# Fitting a minibinder to a heptose phosphatase

The surface this binder covers is mostly helical, with aromatic and aliphatic side chains lying among charged ones. It belongs to D,D-heptose 1,7-bisphosphate phosphatase from the Bacteroidota/Chlorobiota group, and the 69-residue binder meets it with its second and third helices. All structures and binding effects here are model predictions, so experiments might show something different.

Target sequence: MPDNKAIFFDRDGIINYRIVGGYVESKHQFKFIPDFFDLFYLIKKIGYLAIIISNQQGVGKGILSLEDLEQIHSYMQKRLIDIFGFGFDDIYYCTDLTGSGSFRRKPNHGMLLEAIEKWNIDPKSSYMIGDSLTDVIAGKKAGTKTILINHYLTEKPVEADYLFKNLYQVADFLI

Starting binder: MKASKELEEILEEGRKKLKKDSFVVFRAYLKDYVEENDVDNASDEEFDKIVKKIRKKFDRLLARDKRRR

In silico complex, binder last:
């Protein structure tokens, strides 16, 4: 029987600001979205695993190396450990290109299934949080509850279980 | 310097007024913001904007604390 619950996070647009028309290619471009801190602290306190599920095709395109990506993630974790005393429990990323047929790449759910198996996670007690339909479709396929973050939408898309403007609102919801 | 002192005073106000969980979040916000925004080289105008953003976060957390009892 699964006995863990998780919050699955998209990275770009949820944890860190997106680069318009590009990719985060180094730690110097990685900037936390401040509302992420509210949610991250809360979910760890109330017993969720915190796990990243991220499409990173910039690596597959050769725009940044795998080593660059790993240094970005190491920087992120070091910052979170310095701030809170803990970081993410795990980080999953897929370097496959859009249109490649990849089972791991969102909107497919291969990365979520890997995490669910590794951590003995109950998907029905878990959430996938992202800023695109790609994220919510992947979460739904994996059997999680789904949260779409969008500042501008006023009507929830049918694919998402919940719609919020920011992660501060998600933190309020989960209390 | 004046910038450092003002931010330390805001942090101490947070320690006194915010509930423990909200203070942890506030400290995280402040620590990250200072790291990312070169506070020591900010003009007076830039520093005022920084303080306003920090105060806005403080007020939001304080309001949340009051709702929760």
């Amino acid at each position: 029987m699964p006995d863990n619950k998780a919050i699955f996070f998209d990275r770009d647009g949820i944890i860190n600001y997106r680069i318009v028309g590009g990719y985060v290619e180094s730690k110097h471009q990685f900037k936390f979205i401040p509302d992420f801190f509210d949610l991250f602290y809360l979910i760890k306190k109330i017993g969720y695993l915190a796990i990243i599920i991220s499409n990173q095709q910039g690596v597959g395109k050769g725009i940044l190396s795998l080593e660059d990506l790993e240094q970005i993630h190491s920087y992120m974790q070091k910052r979170l450990i310095d701030i809170f005393g803990f970081g993410f429990d795990d980080i999953y990323y897929c370097t496959d290109l859009t249109g490649s047929g990849s089972f791991r790449r969102k909107p497919n759910h291969g990365m979520l299934l890997e995490a669910i198996e590794k951590w003995n996670i109950d998907p029905k007690s878990s959430y996938m949080i992202g800023d695109s339909l790609t994220d919510v479709i992947a979460g739904k396929k994996a059997g999680t509850k789904t949260i779409l973050i969008n500042h501008y939408l006023t009507e929830k898309p049918v694919e998402a279980d919940y719609l919020f403007k920011n992660l501060y609102q998600v933190a309020d919801f989960l209390i | 310097m004046k910038a450092s002192k003002e931010l330390e005073e805001i942090l101490e106000e947070g320690r006194k007024k915010l509930k423990k969980d909200s203070f942890v979040v506030f400290r995280a916000y402040l620590k990250d913001y200072v790291e990312e925004n070169d506070v020591d080289n900010a003009s007076d105008e830039e520093f005022d904007k920084i303080v306003k953003k920090i105060r806005k976060k403080f007020d939001r957390l304080l309001a949340r604390d009051k709702r929760r009892r």

Each step makes a substitution in the parent sequence, the best design so far, and is compared with it.

## Step 1: D21W

Q: Would you expect D21W to destabilise the binder–target complex?

A: Yes, the predicted destabilisation is large. In binder helix 2, D21 hydrogen-bonds to target Y41 and forms a salt bridge with target K45. Tryptophan lies against target Y41, L42 and I175 but loses those polar links, and its greasy surface apparently cannot compensate.

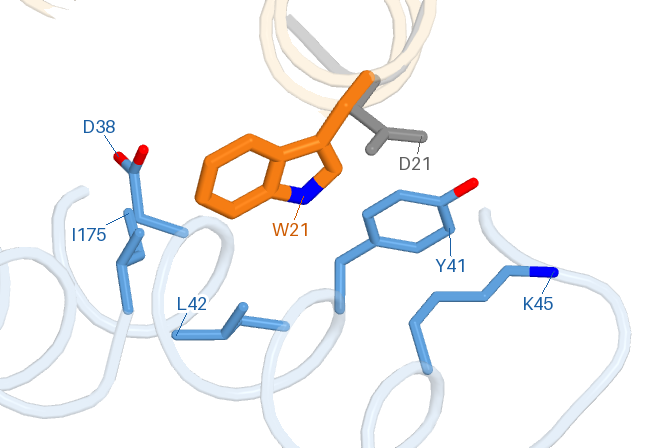
Binder D21W near target Y41, L42, K45 and I175, with the old side chain gray, the new one orange and target residues blue. Dashes in these pictures mark polar contacts in a single prediction; the description keeps to bonds found in a majority of the models.

## Step 2: L61I

Q: Does the L61I variant enhance binding to the target?

A: No, it reduces predicted binding. L61, in helix 3, only grazes target D38, and isoleucine just brushes target D38 and Y168. Elsewhere, binder A28 loses contact with target F37. Branching nearer the backbone may shift the helices, though these faint contacts settle little.

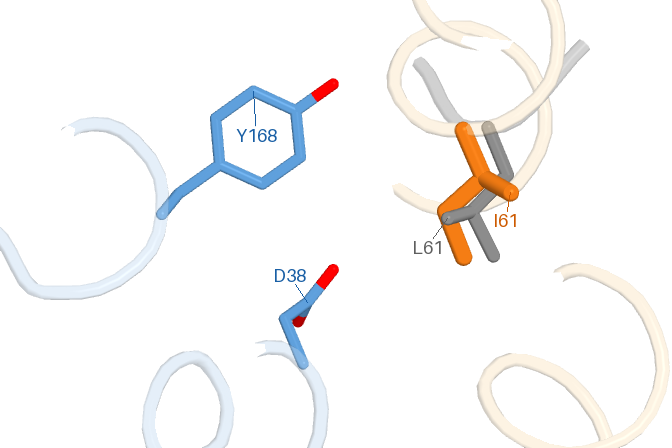
Binder L61I with target D38 and Y168.

## Step 3: V25I

Q: Would V25I tighten or loosen the grip on the target?

A: Tighten it, in the model. V25, in helix 2, rests on target D38 and Y41. Isoleucine keeps both and reaches target L42, so its extra carbon probably fills a hydrophobic gap. Salt bridges also appear from binder E35 to target R79 and binder R64 to target D172. V25I joins the parent sequence.

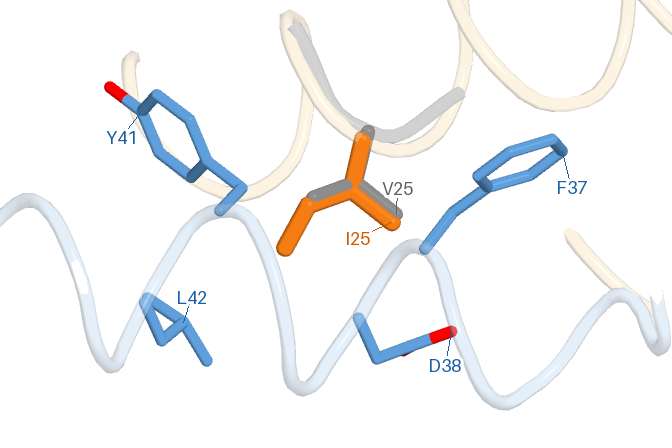
Binder V25I with target F37, D38, Y41 and L42.

## Step 4: D21L

Q: Is the D21L variant likely to gain or lose affinity for the target?

A: It is predicted to lose a great deal. The model cannot place this variant reliably, so its contacts are unknown. Leucine resembles aspartate in shape but can neither hydrogen-bond to target Y41 nor pair with target K45, suggesting that shape is not enough.

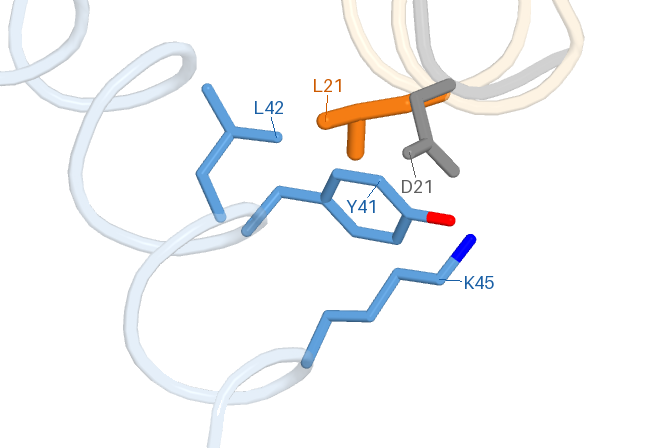
Binder D21L, laid onto the parent's pose, with target Y41, L42 and K45.

## Step 5: R60K

Q: Should we expect R60K to destabilise the complex?

A: Yes, the complex is likely destabilised. R60, in helix 3, forms a salt bridge with target D35, and meets target Y168 through packing and a backbone hydrogen bond. Lysine keeps the Y168 contacts but loses the bridge. Arginine's longer reach and broad charged tip seem to matter.

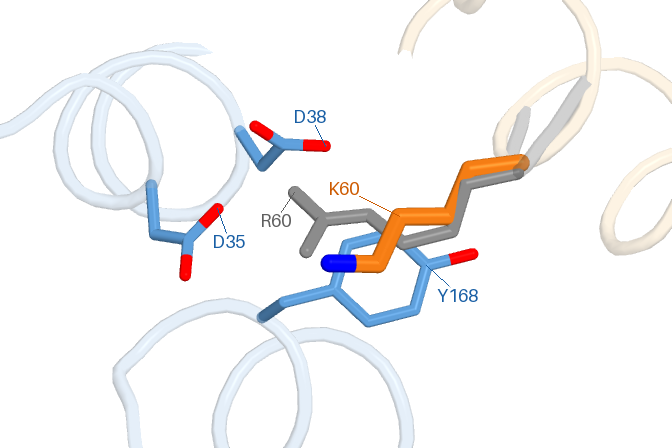
Binder R60K with target D35, D38 and Y168.

## Step 6: D32G

Q: Does D32G enhance binding?

A: No, predicted binding falls sharply. Binder D32, in helix 2, touches target F37 and pairs with target R79, whereas the glycine variant has no dependable docked position. Removing the side chain presumably leaves this spot empty, and glycine also tends to weaken helices.

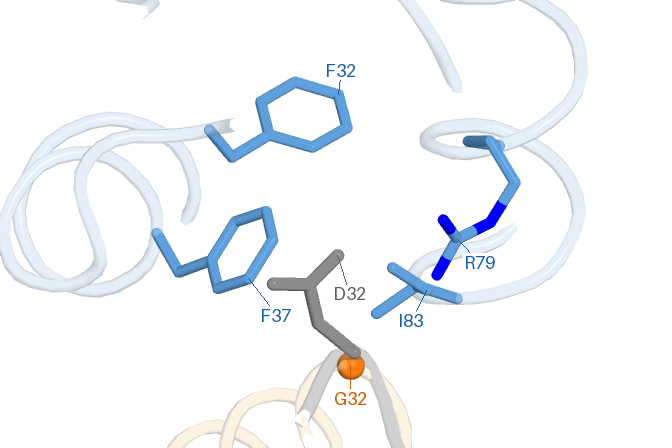
Binder D32G with target F32, F37, R79 and I83.

## Step 7: D21Q

Q: Would D21Q tighten or loosen the binder's hold?

A: Loosen it greatly, the model predicts, and no convincing binding arrangement emerges. Glutamine can form hydrogen bonds, but it is longer than aspartate and uncharged. Together with tryptophan and leucine, it points to a need for negative charge beside target K45 and Y41.

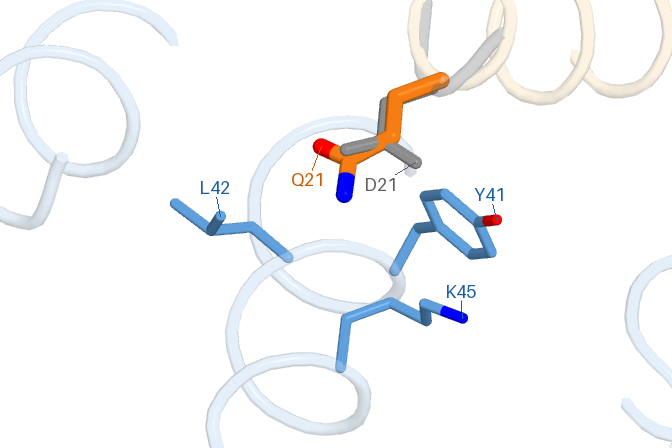
Binder D21Q with target Y41, L42 and K45.

## Step 8: R60Y

Q: Is R60Y likely to gain or lose affinity?

A: The prediction is a large loss. Tyrosine gives up the bridge to target D35 and scarcely reaches target Y168. Binder K57 also loses D35, while the links from binder I25 to target L42 and binder E35 to target R79 disappear. New links from binder K57 to target Y168 and binder R68 to target D172 apparently fall short.

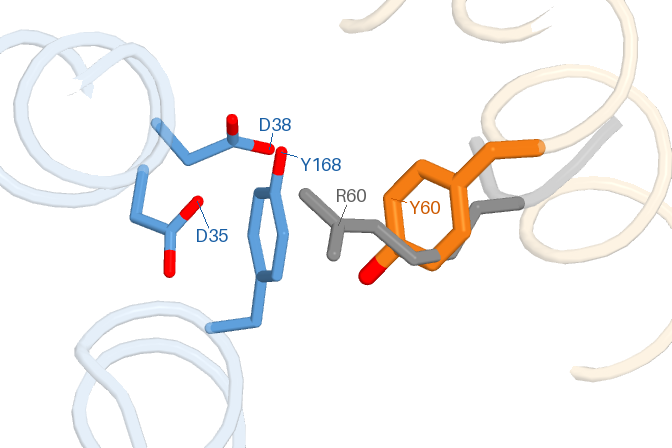
Binder R60Y with target D35, D38 and Y168.

## Step 9: A28W

Q: Would you expect A28W to make the complex less stable?

A: Yes, far less stable in the prediction. A28, in helix 2, sits against target F84, and with tryptophan there the model finds no trustworthy fit. Where a methyl group already touches the target, a bulky ring system probably has no room.

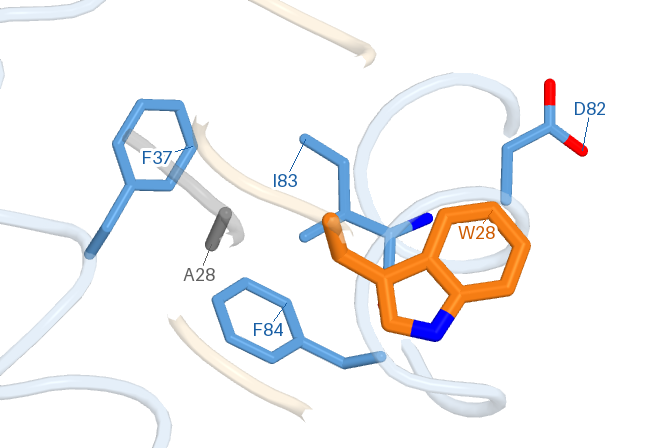
Binder A28W with target F37, D82, I83 and F84.

## Step 10: D32K

Q: Does the D32K variant bind the target better?

A: No, it is predicted to bind far worse, and its placement is uncertain. Lysine replaces the acid that pairs with target R79 with a positive charge, which may repel that arginine. Its flexible chain may also cover target F37 poorly.

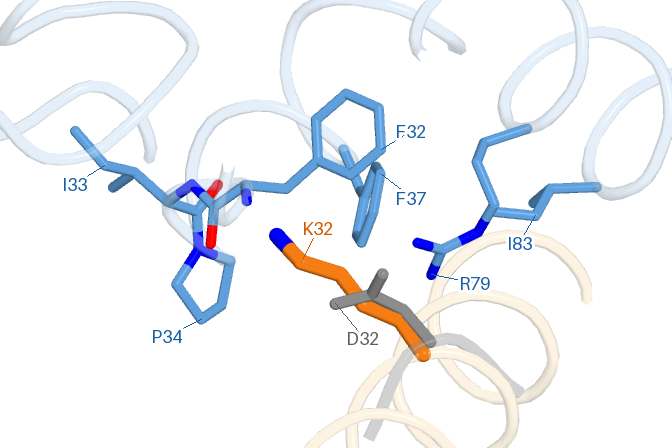
Binder D32K, laid onto the parent's pose, with target F32, P34, F37, R79 and I83.

## Step 11: E36R

Q: Would E36R tighten or loosen the grip?

A: Neither, likely. E36, in helix 2, forms salt bridges with target K31 and R79 and a hydrogen bond with target Y75. Arginine loses these and only skims target K31 and F32. The contacts don't explain this tolerance, although exposed charge pairs often contribute little. The parent sequence keeps E36.

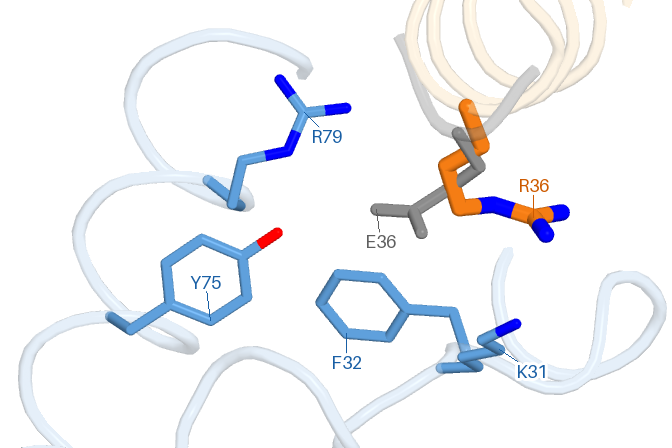
Binder E36R with target K31, F32, Y75 and R79.

## Step 12: A28M

Q: Is A28M likely to gain or lose affinity?

A: It is expected to lose heavily, with no reliable docking. Methionine is slimmer and more flexible than tryptophan, yet still much larger than alanine. Both results suggest that the space beside target F84 is tight.

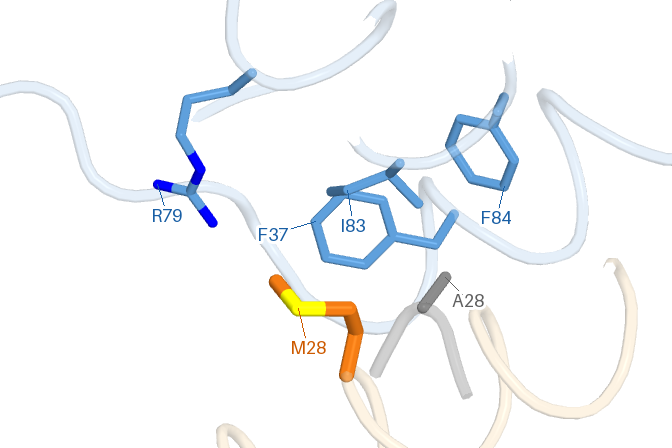
Binder A28M with target F37, R79, I83 and F84.

## Step 13: D32Y

Q: Would you expect D32Y to destabilise the complex?

A: No, the complex is likely stabilised. Tyrosine gives up the salt bridge with target R79, but lies against target F32, F37, R79 and I83 and hydrogen-bonds to the backbone of target F32. A ring with a polar tip seems to fill this site as glycine and lysine cannot, making the acid dispensable.

Nearby, binder K31 trades a backbone hydrogen bond with target D82 for packing against D82 and I83. Binder R67 gains a hydrogen bond to target Y168, while binder V24 leaves target F84. D32Y joins V25I in the parent sequence.

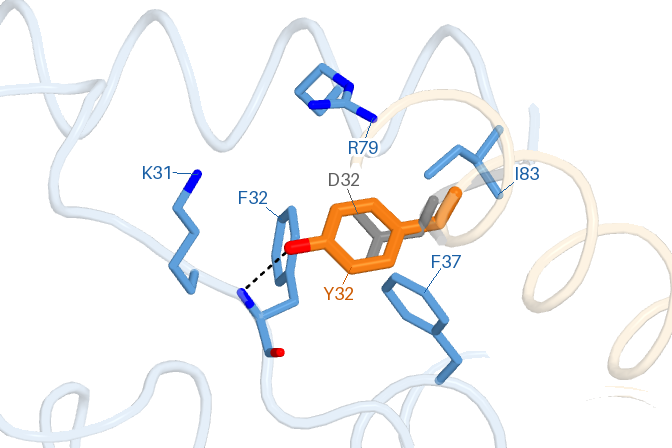
Binder D32Y with target K31, F32, F37, R79 and I83.

## Step 14: D44E

Q: Does D44E enhance binding?

A: No, predicted binding is essentially unaltered. Neither acid makes lasting contact with the target from this position in helix 3, so the added length probably has nothing to act on. The parent sequence keeps D44.

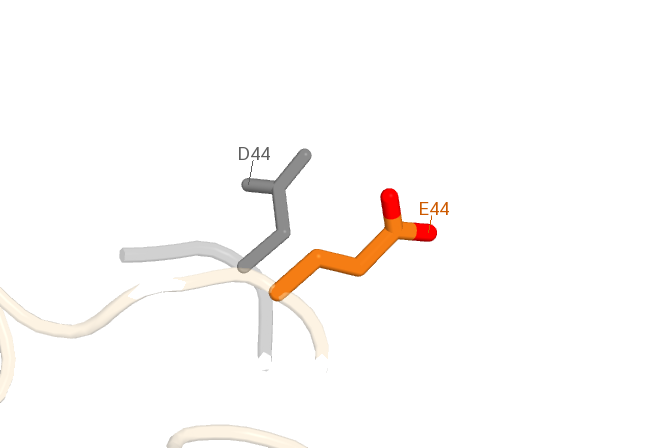
Binder D44E, with no target residue close enough to draw.

## Step 15: F47V

Q: Would F47V tighten or loosen the hold on the target?

A: Neither, according to the model. Neither side chain engages the target steadily from this helix 3 position. Binder V24 regains target F84, while binder K31 stops packing against target D82 and binder R67 loses its hydrogen bond to target Y168. These shifts may offset one another, and F47 stays.

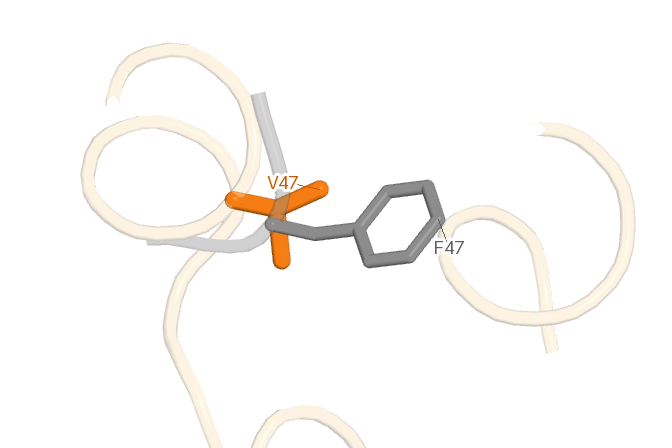
Binder F47V, with no target residue close enough to draw.

## What this target wants

The best design is V25I+D32Y, with a confidently modelled interface and predicted binding far better than at the start.

Final binder: MKASKELEEILEEGRKKLKKDSFVIFRAYLKYYVEENDVDNASDEEFDKIVKKIRKKFDRLLARDKRRR

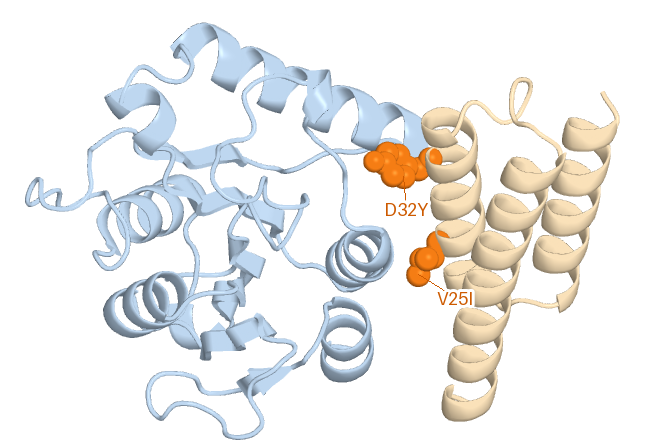
The final complex, with the target pale blue, the binder pale orange and the substituted side chains I25 and Y32 as orange spheres.

On binder helix 2, the predictions favor aspartate at 21 for target Y41 and K45, isoleucine at 25 to reach target L42, and a small alanine at 28 against target F84. At 32 they favor tyrosine, covering target F32, F37, R79 and I83 while hydrogen-bonding to the backbone.

On helix 3, they favor arginine at 60 for target D35 and Y168, and leucine over isoleucine at 61. Binder K57, R64 and R67 also pair with the target's acidic D35, D38 and D172, though these positions go untested. Binder positions 36, 44 and 47 tolerate the substitutions tried.

The predictions argue against neutral residues at 21, bulk at 28, glycine or lysine at 32, and lysine or tyrosine at 60.